# Editing a minibinder against a metal ABC transporter ATP-binding protein

The starting design was a 68-residue minibinder that rested its first helix and part of its sheet against the ATP-binding protein of a bacterial metal ABC transporter. All structures here were modeled, so every effect on binding is a prediction rather than a measurement.

Target sequence: MAYGDRLILRDLDVDIPEGQLVALVGPNGSGKSTLLKAILGLITPVSGTVHIGKSGRDPVGFVPQRAVVDWDFPIDVMGVVLMGTYRNLGWWRKPGAAERTRAREALAQVGLSELATTPIGNLSGGQQQRVFVARALAQQTQITLLDEPFAGVDEASEVTILHVLRGMVQQGQTLVVVHHDLETVRQHFDHVIALQQGQVVATGTPEAVLASRATHPSRP

Starting binder: HESYPQRLVRRLRAYGAKRVRRLPSGYVVEEYPFMDEVILLITDPDDPEPQGFYVPLEEADDFLEQFQ

This is the structural model for those sequences.
Amino acid sequence: MAYGDRLILRDLDVDIPEGQLVALVGPNGSGKSTLLKAILGLITPVSGTVHIGKSGRDPVGFVPQRAVVDWDFPIDVMGVVLMGTYRNLGWWRKPGAAERTRAREALAQVGLSELATTPIGNLSGGQQQRVFVARALAQQTQITLLDEPFAGVDEASEVTILHVLRGMVQQGQTLVVVHHDLETVRQHFDHVIALQQGQVVATGTPEAVLASRATHPSRP
Amino acid sequence: HESYPQRLVRRLRAYGAKRVRRLPSGYVVEEYPFMDEVILLITDPDDPEPQGFYVPLEEADDFLEQFQ
């Protein structure tokens, strides 16, 4: 059953190419966020299946949409990034040297080393988004999902985030990014999946998919 | 003198748990959801120092089975 969007995913078989930066595009209400939640296991599709890489319980990294995060939650930058280094482990057992090194390196890649002890609510919008990108770096998963990672961030943060995402792909990760700006998709992405009303309507290179398929919700 | 976990516990408790449960074992579980995860503070009835865990939200109930 769909949550929030009241959109029903039906007969959806999506093959996501490995090792690529993949854009998930479509108008608001087309099911983009619902599809991401289904991939994460937070909801169950009404019908159909979503196929990503191998079966089972392979961990999937996640960068949430900034607007839905509780920025008053009492955690600092390092705390968020360290979340990415552990699954089902008590953080009271002090992260090992490897985990702390991973977290510091992730923060350095996004330019937040000086802010490690800053509460996340005290950050700018671009800094807030870069914290979750750093968490995704620290997760070291094969697949990472990003929900509107550029929304509301400044140009410098966008450049930093794009650089980091490309590096993750170059290291063999598969990234699926929900995004609405088709010019950014055309310039920086390897593959596009276009959704409309809960169904895949096109897949392929940005050139092939975007040449004649403008499905923006702001169009009359 | 106050460690990072002790500071986080203090701040979480001031923030307020979404749910507090007592398990049949007597353990008290405080739940603090954040995005796709939940922080669980689990207090042994014989030890006031809680244990803290980051657990995927959909796995929290299975995780708590070990504290029954």
């Amino acid at each position: 059953m769909a949550y929030g969007d009241r959109l029903i995913l039906r007969d959806l078989d999506v093959d996501i190419p490995e090792g690529q930066l993949v854009a998930l595009v479509g108008p608001n209400g087309s099911g983009k966020s619902t599809l991401l939640k289904a991939i994460l296991g937070l909801i169950t599709p009404v019908s159909g299946t979503v196929h990503i890489g191998k079966s089972g319980r392979d961990p999937v990294g996640f960068v949430p949409q900034r607007a839905v995060v509780d920025w008053d939650f009492p955690i600092d930058v390092m705390g968020v990034v360290l979340m990415g280094t552990y699954r089902n482990l008590g953080w009271w057992r002090k992260p090992g040297a490897a985990e702390r090194t991973r977290a510091r390196e992730a923060l350095a890649q996004v330019g937040l080393s000086e802010l490690a002890t800053t509460p996340i609510g005290n950050l700018s919008g671009g800094q807030q988004q870069r914290v979750f990108v750093a968490r995704a770096l620290a997760q070291q998963t094969q697949i990472t999902l990003l929900d509107e990672p550029f929304a509301g961030v400044d140009e410098a943060s966008e450049v930093t985030i794009l650089h980091v995402l490309r590096g993750m792909v170059q290291q063999g990760q598969t990234l699926v990014v929900v995004h609405h700006d088709l010019e950014t998709v055309r310039q920086h992405f390897d593959h596009v999946i276009a959704l409309q009303q809960g169904q895949v309507v096109a897949t392929g290179t940005p050139e092939a998919v975007l040449a004649s398929r403008a499905t923006h919700p702001s169009r009359p | 003198h106050e460690s990072y976990p002790q500071r986080l516990v203090r701040r979480l408790r001031a923030y307020g748990a979404k749910r507090v449960r007592r398990l049949p074992s007597g353990y008290v579980v405080e739940e603090y959801p954040f995005m796709d995860e939940v922080i669980l503070l689990i207090t042994d009835p014989d030890d006031p120092e809680p244990q803290g865990f980051y657990v995927p939200l959909e796995e929290a109930d299975d995780f708590l089975e070990q504290f029954q």

At the center, binder Phe34 nestled among target Val69, Phe73, Ile75, Met83, Ile120 and Phe132. Beside it, binder Met35 lay against target Pro64, Val69 and Phe132, and binder Asp36 formed a salt bridge with target Arg135. The binder's Tyr32 and Ile39 met target Phe73, while its Ile39 and Tyr54 met target Met83.

Along the first helix, binder Arg11, Leu12 and Tyr15 together covered target Phe73 and Pro74. Tyr15 also hydrogen-bonded to target Asp70, and binder Tyr4 leaned on target Asp76.

## P50A

P50A likely left complex formation unaffected. The binder's loop proline had no lasting target contact, and alanine only grazed target Trp92, so little changed at the interface. The starting design remained the parent.

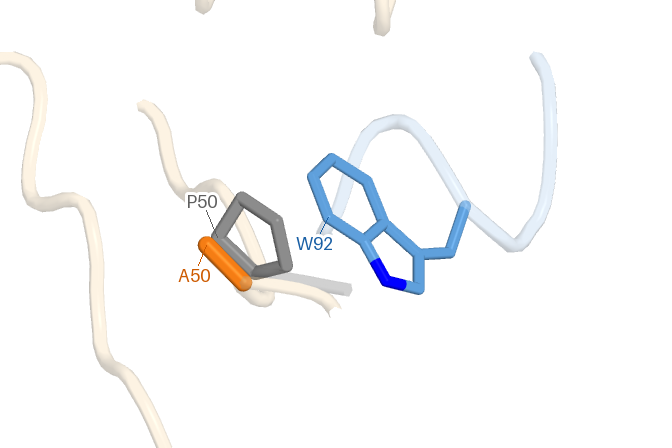
P50A is shown with target Trp92, with the old side chain in gray, the new one in orange and the target in blue. Only one of the repeated predictions is pictured each time, with dashes for its possible hydrogen bonds; the text counts only contacts that most of the models share.

## P5T

The predicted grip of the P5T mutant neither tightened nor loosened. Neither proline nor the small, polar threonine made steady contact with the target from this position in the first helix. The edit was dropped.

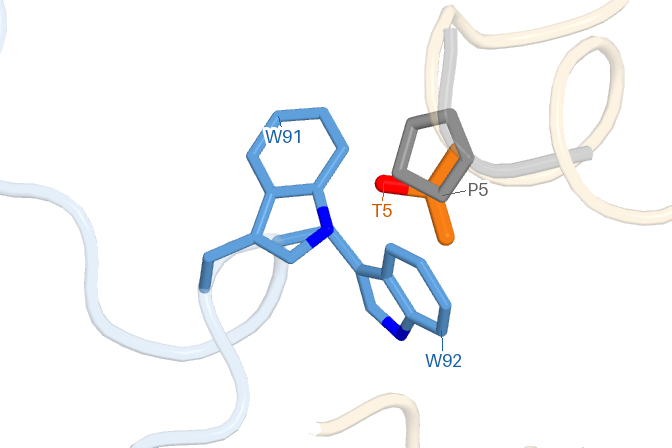
P5T is shown with target Trp91 and Trp92.

## M35Q

The binder bearing M35Q was predicted to engage the target about as tightly as the parent did. Glutamine preserved the loop's contacts with target Pro64, Val69 and Phe132 and added a hydrogen bond to the backbone of target Val68. Elsewhere, binder Gln51 reached target Arg93. The cost of burying a polar amide may have canceled these gains, and methionine stayed.

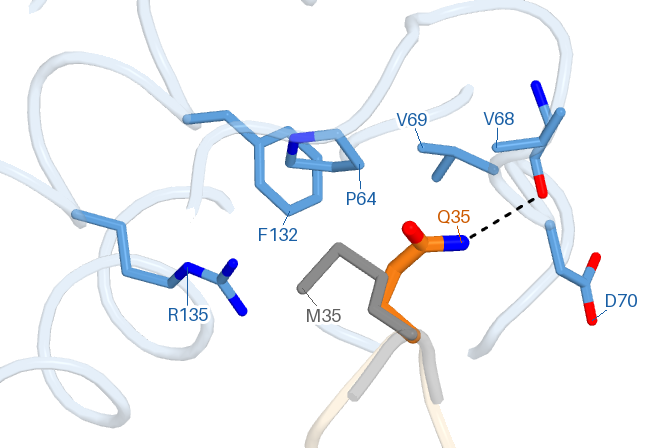
M35Q is shown with target Pro64, Val68, Val69 and Phe132.

## Y15R

Y15R likely disfavored complex formation. Arginine still lay against target Phe73 and Pro74, replaced the hydrogen bond to target Asp70 with a salt bridge, and bonded to the backbone of target Asp72. Extra polar contacts need not help: a rigid ring may cover this nonpolar patch better than a flexible, charged chain that must shed water. The first helix kept its tyrosine.

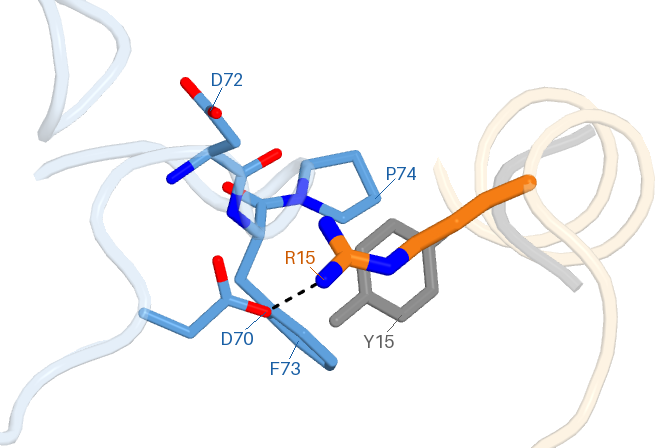
Y15R is shown with target Asp70, Asp72, Phe73 and Pro74.

## Q51Y

The modeled grip of the Q51Y mutant loosened. Neither residue at this strand position held a steady target contact, so the contacts did not explain the loss. The edit was discarded.

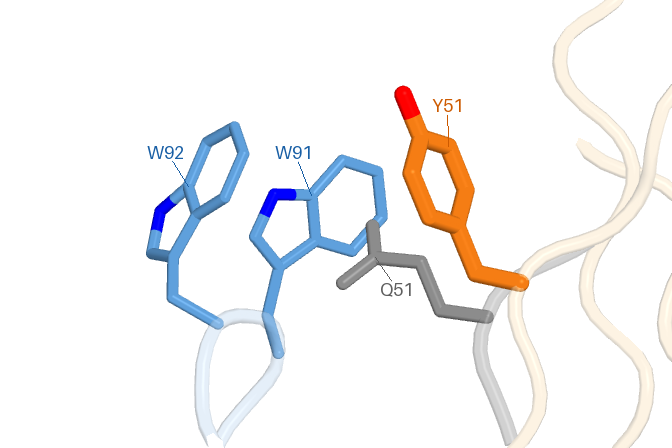
Q51Y is shown with target Trp91 and Trp92.

## F53W

With F53W, the binder was expected to hold the target about as tightly as the parent did. Phenylalanine had no stable target partner, whereas the larger indole reached from the strand to target Trp92. That aromatic contact brought no evident benefit, and phenylalanine was retained.

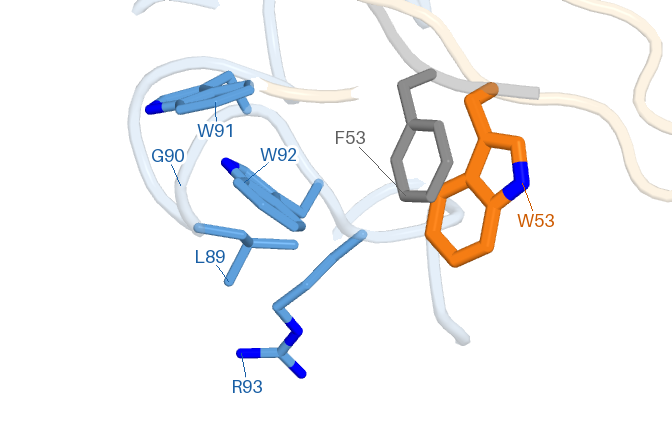
F53W is shown with target Trp91, Trp92 and Arg93.

## Q51E

Q51E likely made little difference to complex formation. Where glutamine had lacked a lasting contact, glutamate rested against target Arg93, though the opposite charges formed no salt bridge. The parent was unchanged.

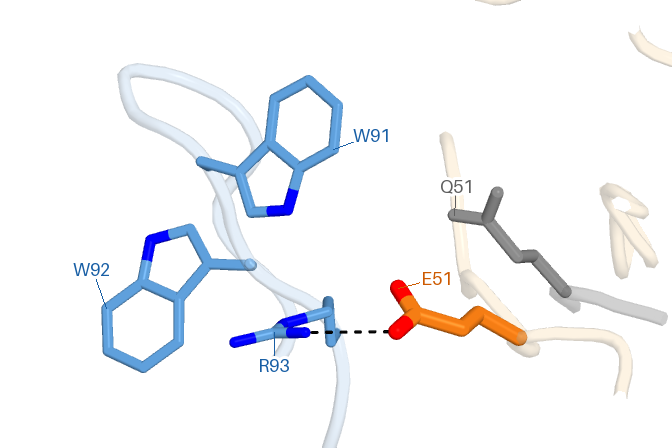
Q51E is shown with target Trp91, Trp92 and Arg93.

## L41V and E49Q

The computed grip of the mutant combining L41V and E49Q was about the same as the parent's. Neither strand position 41 nor loop position 49 of the binder steadily touched the target, before or after. Binder Phe63 and Gln66 gained contacts with target Trp92 without apparent advantage, and neither edit was kept.

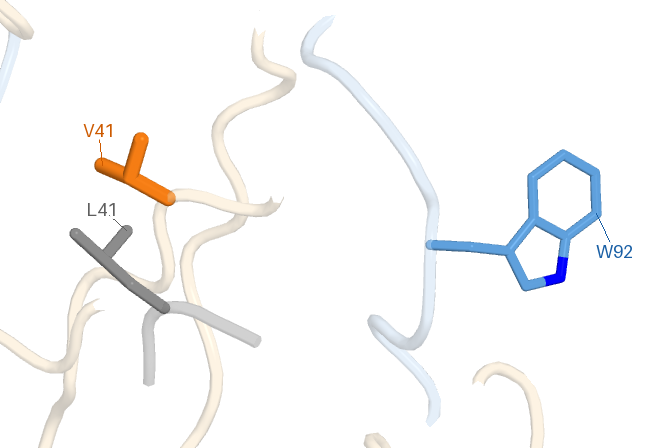
L41V is shown with target Trp92.

## E58R

The binder bearing E58R was predicted to engage the target more tightly than the parent did. In the binder's second helix, glutamate had brushed target Leu40 and Leu42, while arginine brushed target Asp58 and Pro59. Such light contacts explained little, although a positive charge near that aspartate plausibly helped. This mutant became the parent.

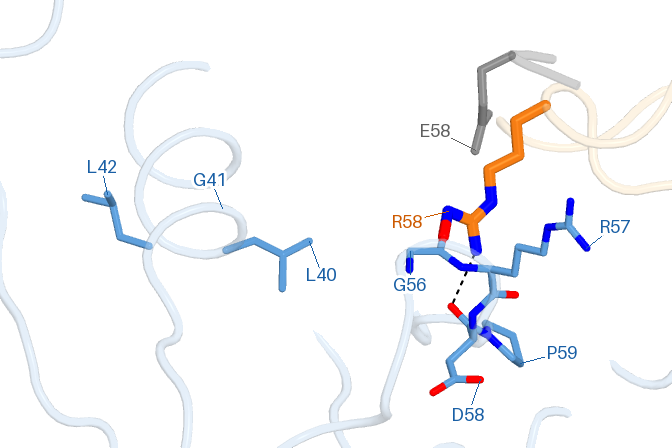
E58R is shown with target Leu40, Leu42, Asp58 and Pro59.

## R58K and E59L

Together, R58K and E59L likely disfavored complex formation. Lysine exchanged arginine's light contacts with target Asp58 and Pro59 for a hydrogen bond to the backbone of target Leu40. Leucine lost glutamate's faint contact with target Tyr86.

The binder also shifted, its Phe34 gaining target Val80 and its Leu12 losing target Pro74. Keeping a positive charge at binder position 58 did not protect this pair, but neither edit could be blamed alone. Both were dropped.

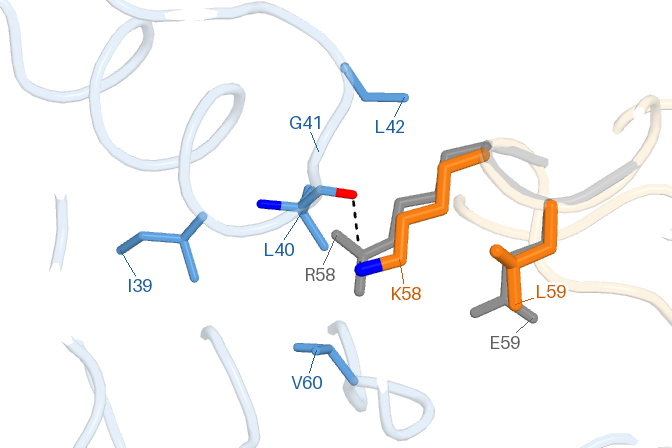
R58K and E59L are shown with target Leu40, Gly41 and Leu42, with the old binder overlaid on the new pose.

## R11K

The predicted grip of the R11K mutant was neither firmer nor weaker. Lysine lay against target Pro74 as arginine had, suggesting that either hydrocarbon stem could serve at this helix position. Binder Tyr54 also picked up target Leu82. The parent kept arginine.

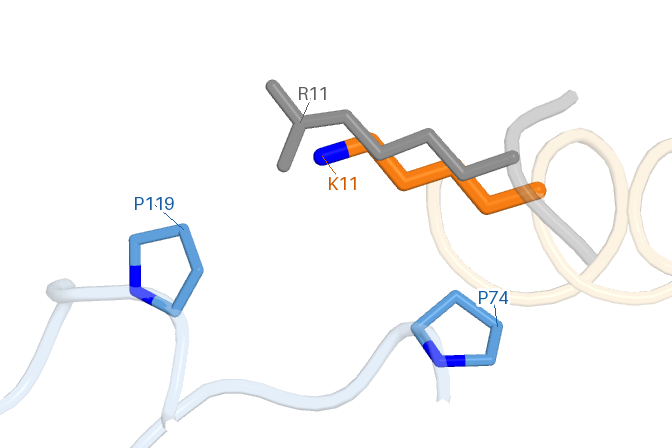
R11K is shown with target Pro74 and Pro119.

## E37F

With E37F, the binder was computed to hold the target more tightly than the parent did. Glutamate on this strand had contacted only target Met83, whereas phenylalanine also reached target Tyr86 and Arg135. Nearby, binder Met35 gained target Val68.

An aromatic face can pack against methionine, another ring and the flat end of arginine, which probably suited this site better than a partly buried carboxylate. E37F joined E58R in the parent.

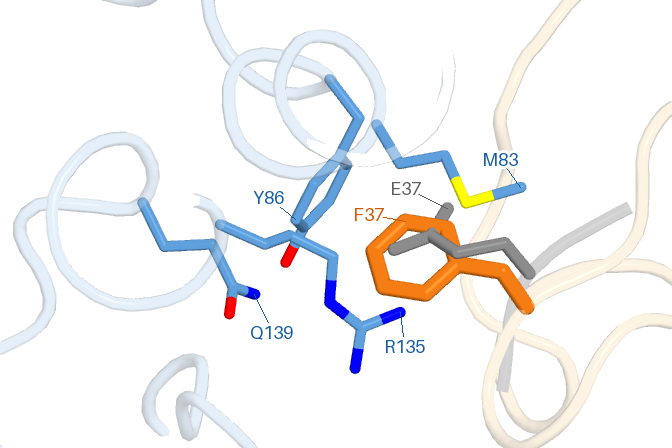
E37F is shown with target Met83, Tyr86, Arg135 and Gln139.

## Y54F

Y54F likely left complex formation much as it was. Tyrosine had contacted target Leu82 and Met83, and phenylalanine retained Met83. The hydroxyl thus seemed dispensable at this strand position, but the parent stayed as it was.

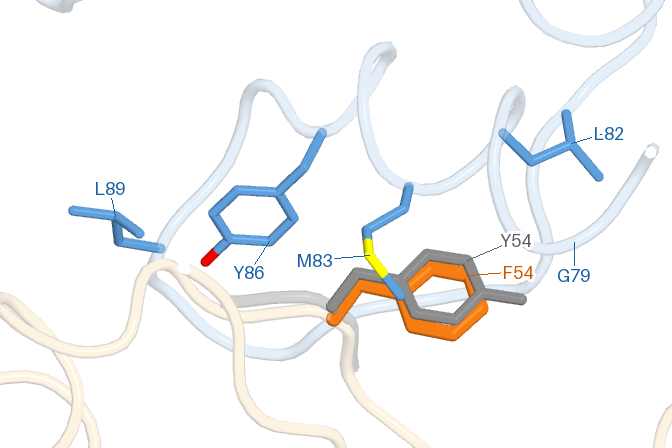
Y54F is shown with target Leu82, Met83 and Tyr86.

## P5W and Y54F

The modeled grip of the mutant combining P5W and Y54F tightened. Where proline had made no steady contact, tryptophan reached from the first helix to target Lys94 and Pro95. Binder Phe54 contacted target Leu82 and Met83, just as tyrosine had.

Because Y54F alone had been neutral in the same parent, the tryptophan probably supplied the gain, though cooperation between the edits remained possible. Its broad ring could cover a lysine stem and a proline that the smaller threonine had not reached. Both edits were carried forward.

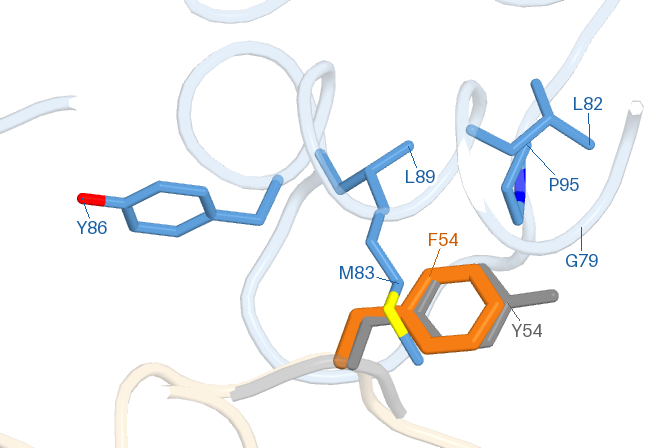
Y54F is shown with target Leu82, Met83 and Pro95.

## Q66E

The binder bearing Q66E was predicted to engage the target about as tightly as the parent did. Both similarly sized side chains rested on target Trp91 from the second helix, and the added charge seemed to matter little. The edit was not kept.

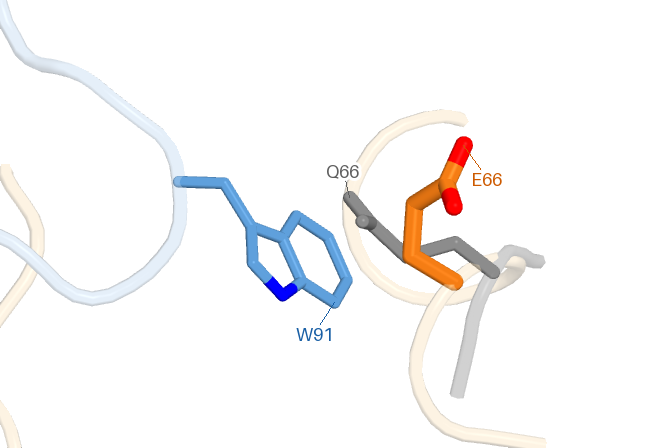
Q66E is shown with target Trp91.

## The design with P5W, E37F, Y54F and E58R

The best design carried P5W, E37F, Y54F and E58R. Its predicted binding was far better than the starting design's, and its interface was modeled with confidence.

Final binder: HESYWQRLVRRLRAYGAKRVRRLPSGYVVEEYPFMDFVILLITDPDDPEPQGFFVPLREADDFLEQFQ

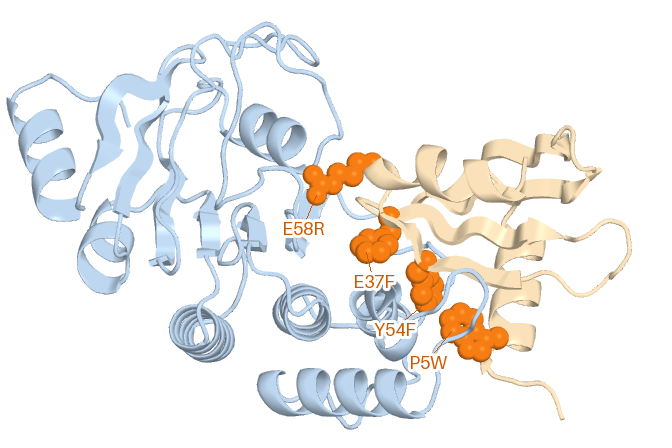
The whole complex is shown with the target in pale blue, the binder in pale orange and the changed side chains as orange spheres.

## What this target wants from a binder

The predictions favored a nonpolar center, with binder Leu12, Tyr32, Phe34 and Ile39 gathered around target Phe73 and binder Asp36 paired with target Arg135. These positions were never edited, so their importance was inferred from contacts alone.

Around that center, the models favored aromatic side chains: binder Tyr15 over target Phe73 and Pro74, binder Phe37 against target Met83, Tyr86 and Arg135, and probably binder Trp5 on target Lys94 and Pro95. Arginine was preferred to glutamate at binder position 58. The binder tolerated lysine or arginine at 11, methionine or glutamine at 35, and tyrosine or phenylalanine at 54.

The predictions argued against arginine at binder position 15, tyrosine at 51, and the pairing of R58K with E59L. They gave no clear reward for added contacts with target Trp92 or Arg93, or for extra hydrogen bonds alone.